# A nanobody against bacterial L-rhamnose 1-epimerase

Our target was a bacterial L-rhamnose 1-epimerase: MKRFGSVVRLRPEKEAEYRQLHAEVWPQVLDRITRSNIRNFTIFLRDGLLFSYLEYVGSDYDADMEAIAQDPHTREWWALTDLCQERMATSPDSQWAPMEQVFHHD

Our starting nanobody, numbered sequentially rather than by an antibody scheme, was: QLQLVESGGGLVQPGGSLRLSCEASGFTFSSNVMGWYRQAPGKQRELVAFILTRGTTYYADSVKGRFTISRDNAKNTVYLQMNSLRPEDTAIYYCAKKESGWPAPGPGSRDYWGKGTPVTVSS

The structures and outcomes here were all computed predictions, never checked at the bench.

## CDR3 and the target's helical face

The first round made two swaps in the binder's CDR3, S100Y+P105Y. S100 had hydrogen-bonded to target R87, while P105 lay against target F4 and made a backbone hydrogen bond to Y61. After these swaps, the binder showed a predicted loss in affinity relative to the starting design, our reference. No reliable pose emerged; perhaps the loop lacked room for two tyrosines.

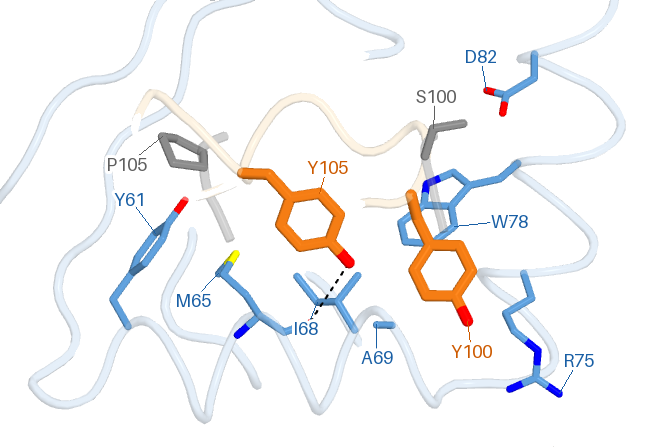
S100Y+P105Y, with old side chains gray, new ones orange, and target residues including Y61, R75 and W78 blue. Throughout, dashed lines are the polar contacts of just the one model drawn; the discussion ignores those that don't recur across predictions.

Next came Y58W+K98H. In CDR2, Y58 had covered target A79, L80 and L83; in CDR3, K98 had formed a salt bridge with target D82. The change decreased modelled affinity and left the binding mode uncertain. Histidine, being mostly neutral, would replace that bridge poorly, though either swap could have been responsible.

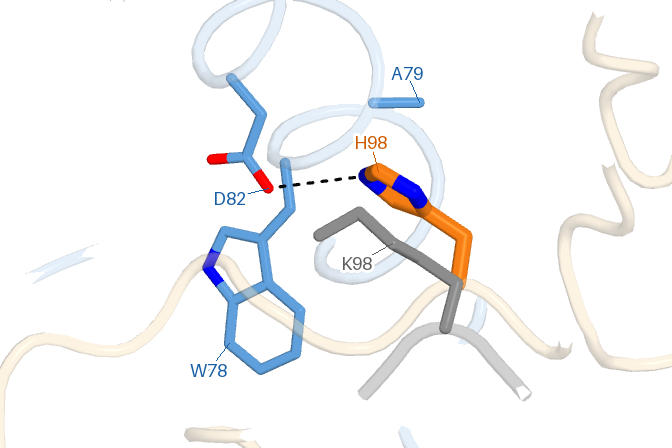
K98H beside target W78, A79 and D82.

In V33K+Y58L, the same tyrosine changed along with V33, a CDR1 residue resting on target R75. If tested, this variant was expected to come out behind the reference. Its placement was unresolved, but lysine near arginine might have been repelled, and leucine offered less surface than the ring.

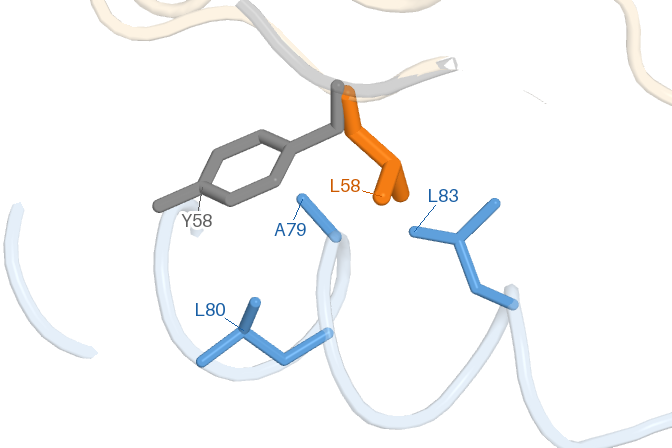
Y58L laid onto the earlier design's pose, with target A79, L80 and L83.

Round four brought E99T+S100L in CDR3. E99 had only grazed target W78, and S100 had its hydrogen bond to target R87. After these swaps, the binder showed a gain in predicted affinity, and both were carried into the new reference.

L100 lay against target I68, R75 and W78, while T99 just brushed D82. Framework Q44 gained a hydrogen bond to the backbone of target R87, although binder V33 and R110 stopped packing against R75 and D93, respectively. Leucine's nonpolar contacts plausibly outweighed the serine's bond, but removing a negative charge near target D82 may also have helped.

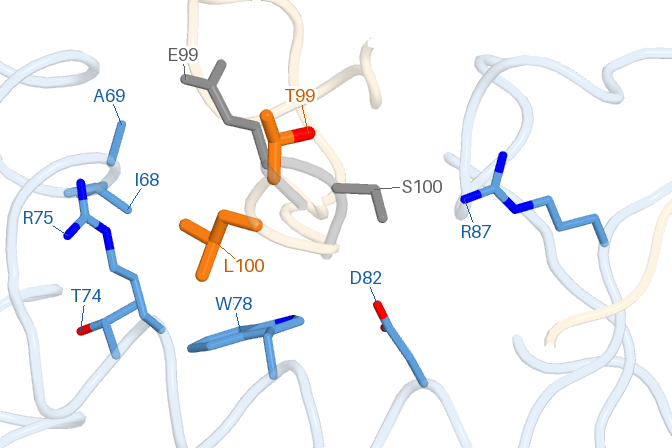
E99T+S100L among target I68, R75, W78, D82 and R87.

## CDR2 and the tip of CDR3

We then came to L52N+A104F. L52 in CDR2 had leaned on target E76, and A104 in CDR3 on the target's strand residues F4 and L54. The change sharply decreased computed affinity. With no dependable pose, we could only suspect crowding by phenylalanine, lost packing at position 52, or both.

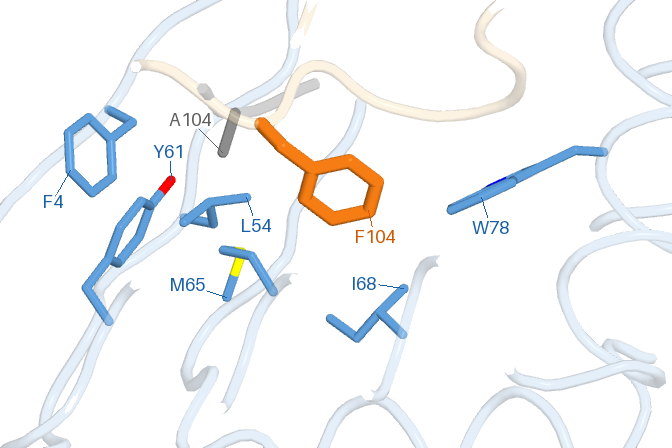
A104F with target F4, L54, Y61 and M65.

Round six was Y58A+G101A. In this reference, Y58 touched target L80 and L83, and G101 in CDR3 made a backbone hydrogen bond to target W96. Put to the test, the pair was expected to trail the reference.

A58 reached only target L83. A101 kept the W96 bond, added one to target W78 and touched Q95, but framework Y37 and Q44 lost their hydrogen bonds to target R87. The local gains apparently did not cover the losses.

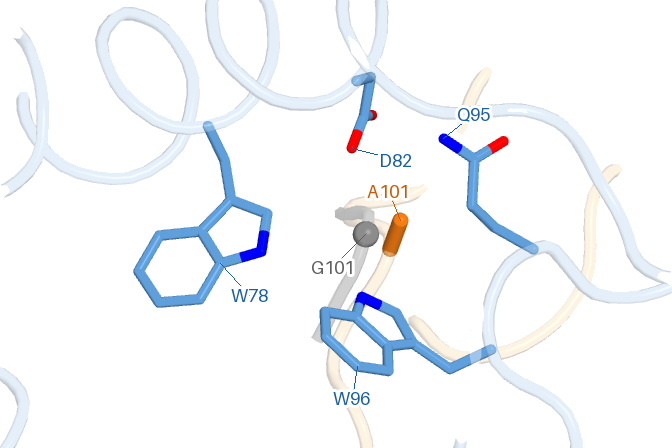
G101A with target W78, D82, Q95 and W96.

L52N+P103S again replaced the leucine on target E76, together with a CDR3 proline that nestled against target F41, S52 and W96 and made a backbone hydrogen bond to S6. After these swaps, predicted affinity fell far below the reference, and no pose was convincing. Serine may have loosened a turn that proline held in shape, although its effect was not isolated.

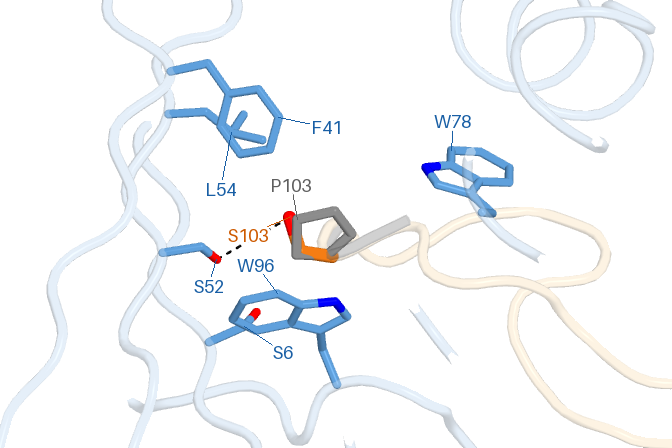
P103S among target S6, F41, S52 and W96.

F50W came alone, at a CDR2 position lying on target A79 and L83. This swap decreased modelled affinity. The complex could not be placed with confidence, but the larger ring may have fitted less well against the helix.

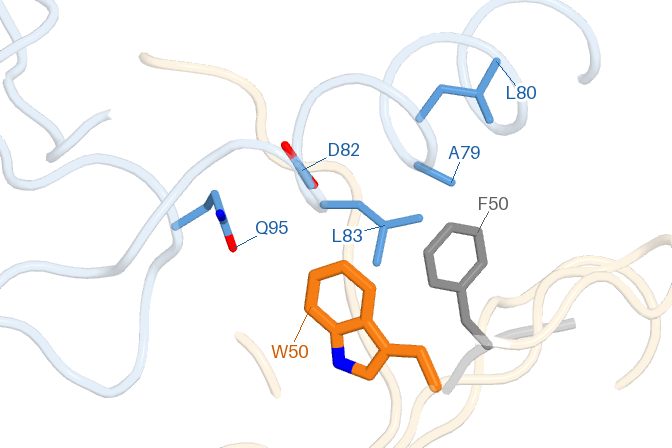
F50W beside target A79, L80, D82 and L83.

Another single swap, P105L, replaced the CDR3 proline that met target F4 and Y61. If tested, it was expected to finish far behind the reference. There were no trustworthy contacts to inspect. Since leucine is also nonpolar, the loss suggested that proline's compact shape or backbone restraint mattered.

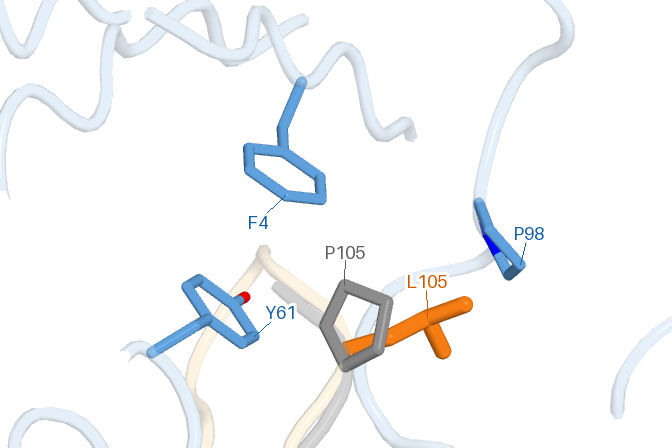
P105L with target F4, Y61 and P98.

Round ten combined K98Y+W102F in CDR3. K98 had bridged to target D82 while sitting near the like charge of R87. W102 had occupied a hydrophobic pocket lined by target I33, I38, F41, L54, M65, I68 and W78. After the swaps, the binder showed a loss in computed affinity.

Y98 touched target A79 and D82, with a hydrogen bond replacing the salt bridge, and F102 no longer reached target I33 or F41. Binder K64 also came close to the positive charge of target K14. Any of these could have contributed.

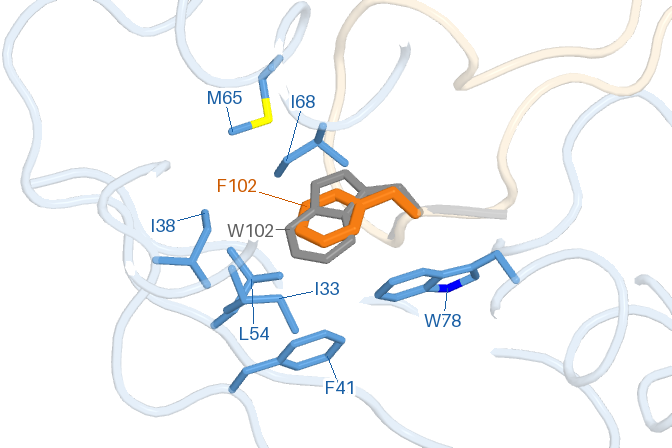
W102F among target I33, I38, F41, L54, M65, I68 and W78.

Y58E then changed only the CDR2 tyrosine on target L80 and L83. It lowered predicted affinity and gave no settled pose. A carboxylate was probably a poor partner for two leucines, and the earlier variants at this position were also consistent with a preference for tyrosine.

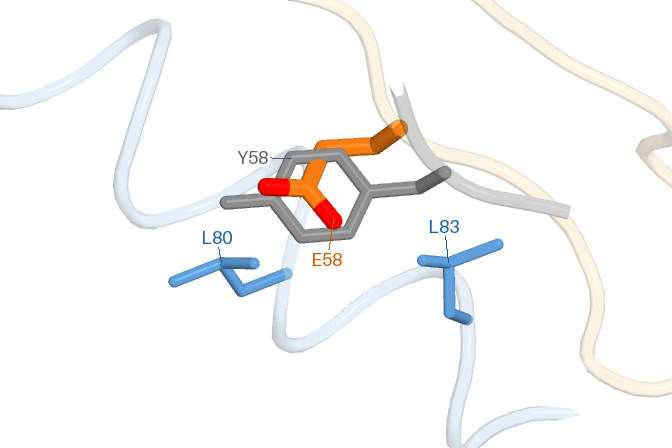
Y58E beside target L80 and L83.

L52P+A104K revisited the leucine on target E76 and the alanine on target F4 and L54. In a test, this variant was expected to fall far behind the reference. Its binding geometry remained unclear. Proline might have distorted CDR2, and lysine would have brought length and charge to a snug nonpolar site.

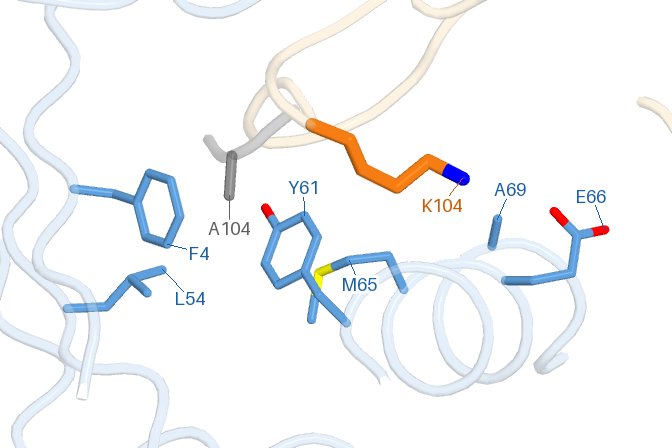
A104K with target F4, L54, M65 and E66.

## Around the target's W78

Round thirteen was W102Q, replacing the CDR3 tryptophan in the target's hydrophobic pocket. After this swap, the binder showed a large gain in predicted affinity and became the reference.

Q102 packed only against target W78. Binder D111 gained packing with target D93, while binder P103 lost its contact with target S52. The gain belonged to this one swap, yet the contacts did not explain it. Conceivably, accommodating a bulky ring had strained the loop.

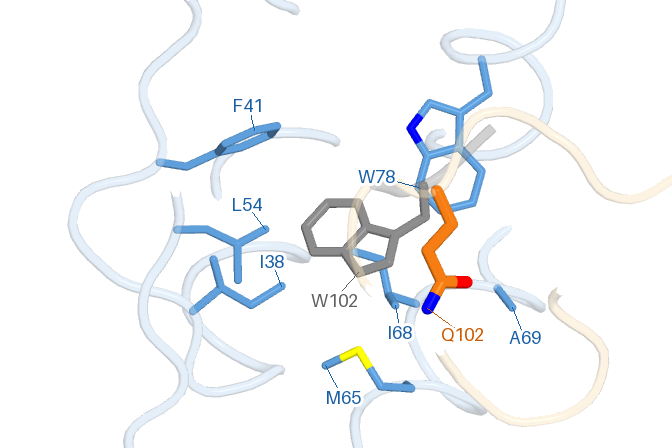
W102Q among target I38, F41, L54, M65 and W78.

Next door in CDR3 came L100M+G101K. L100 had rested on target R75 and W78, and G101 by now made backbone hydrogen bonds to target W78, D82 and W96. The change greatly decreased modelled affinity, leaving no credible pose. Such a closely held backbone probably had little room for lysine, though methionine may have shared the blame.

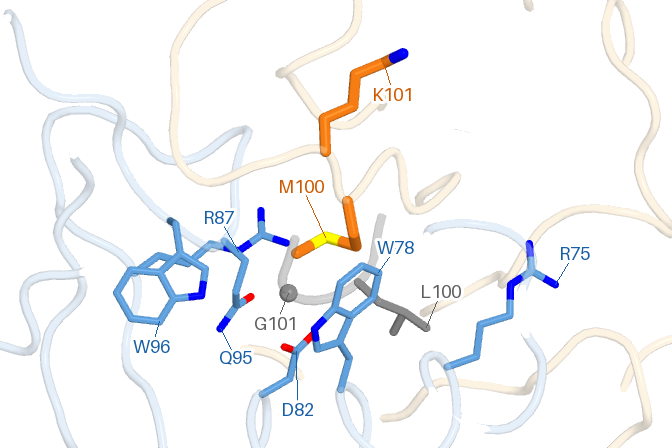
L100M+G101K laid onto the earlier design's pose, with target R75, W78, D82 and W96.

## The edge of CDR2

R54G+T57A changed two CDR2 residues. R54 had formed a salt bridge with target E76, whereas T57 had no lasting contact. If tested, the pair was expected to come out ahead of the reference, and both swaps were carried forward.

Neither new residue touched the target consistently, so the contacts left this gain unexplained. An exposed salt bridge can be worth little in water, and glycine may have eased the turn, but the two swaps were never separated.

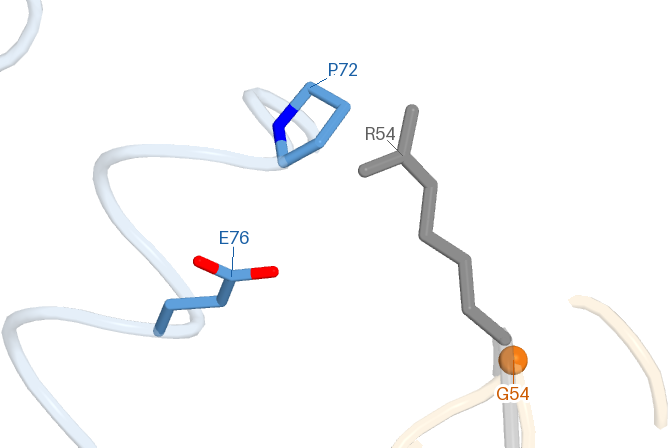
R54G near target P72 and E76.

## Along CDR3, from tip to base

In Q102F+R110Y, the outgoing glutamine had touched target W78, and the arginine had formed a salt bridge with target D93. After these swaps, the binder lost predicted affinity relative to the new reference.

F102 contacted target I38, L54, M65, I68 and W78, and Y110 lay against target D93 and S94. The salt bridge was gone, as was binder D111's packing on D93. Losing that charge pair may have hurt, and once again a ring in the pocket brought no evident advantage.

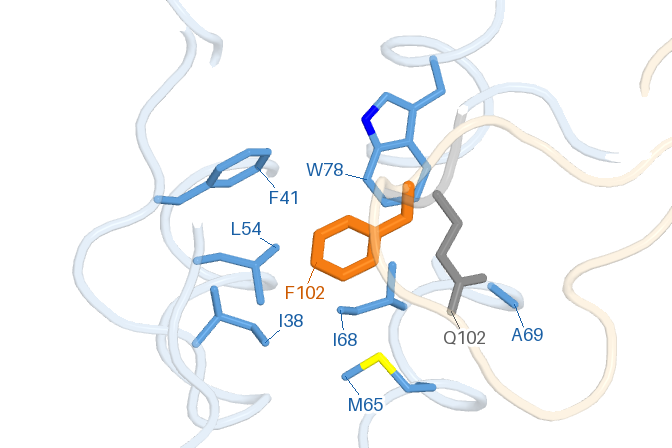
Q102F among target I38, L54, M65, I68 and W78.

Y59K+A104K replaced a CDR2 tyrosine that skimmed target L83 and the alanine against target F4 and L54. The change decreased computed affinity.

K59 still hardly reached L83, while K104 lay against target M65 and A69 instead. Binder G101 lost its backbone hydrogen bonds to target W78 and W96, and S31 in CDR1 lost its bond to target R75. A long side chain at 104 may have shifted the loop, although that swap was not made alone.

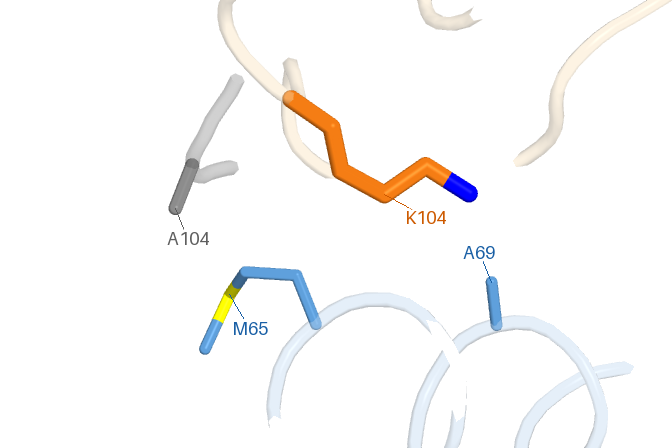
A104K with target M65 and A69, the old binder laid onto the new pose.

G101R+R110D changed the glycine bonded to target W78, D82 and W96, and the arginine paired with target D93. If tested, it was expected to land far behind the reference.

R101 lay against target I68 and A69 without those backbone bonds, and D110 scarcely met target D93 and S94. Binder A104 lost target L54, though some packing appeared elsewhere. Displacing the loop and putting an acid near an acid probably both carried a cost.

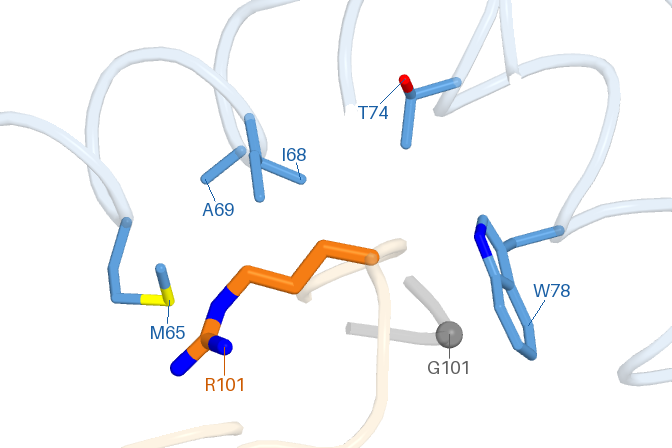
G101R with target I68, A69 and W78, the old binder laid onto the new pose.

## The whole interface

The best-ranked design carried R54G+T57A+E99T+S100L+W102Q and was predicted to bind far better than the start, with a confidently modelled interface. Its sequence was: QLQLVESGGGLVQPGGSLRLSCEASGFTFSSNVMGWYRQAPGKQRELVAFILTGGTAYYADSVKGRFTISRDNAKNTVYLQMNSLRPEDTAIYYCAKKTLGQPAPGPGSRDYWGKGTPVTVSS

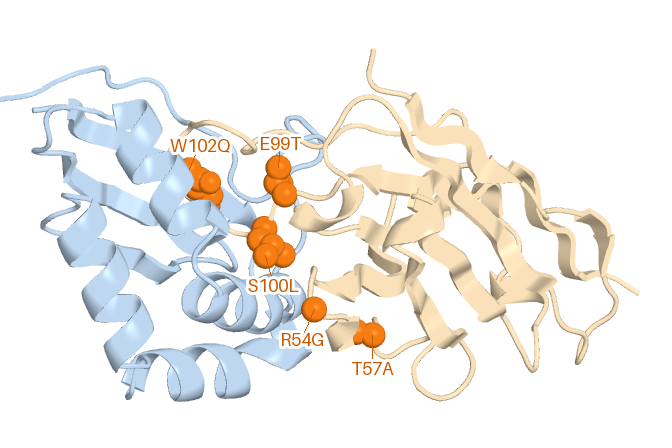
The final complex, with the target pale blue, the binder pale orange and side chains that differ from the start as orange spheres.

So what did this target want? The predictions favored a compact CDR3 tip: leucine at 100 against target R75 and W78, glycine at 101 for backbone bonding, and glutamine rather than an aromatic ring at 102. Prolines at 103 and 105, flanking a small alanine, covered target F41, W96, L54 and F4.

Around that tip, they favored binder F50 and Y58 as rings on target A79 and L83, with leucine at 52 on target E76. Binder K98, R110, D111 and D61 supplied opposite charges for target D82, D93, R87 and K14, respectively, while the salt bridge from position 54 appeared dispensable.

The clearest things to avoid, because they were tried alone, were tryptophan at 50, glutamate at 58 and leucine at 105. Paired swaps also argued against long or bulky side chains at 101 and 104, and against giving up the positive charges at 98 and 110. Overall, the predictions favored preserving the loop's shape and backbone bonds over filling the hydrophobic pocket.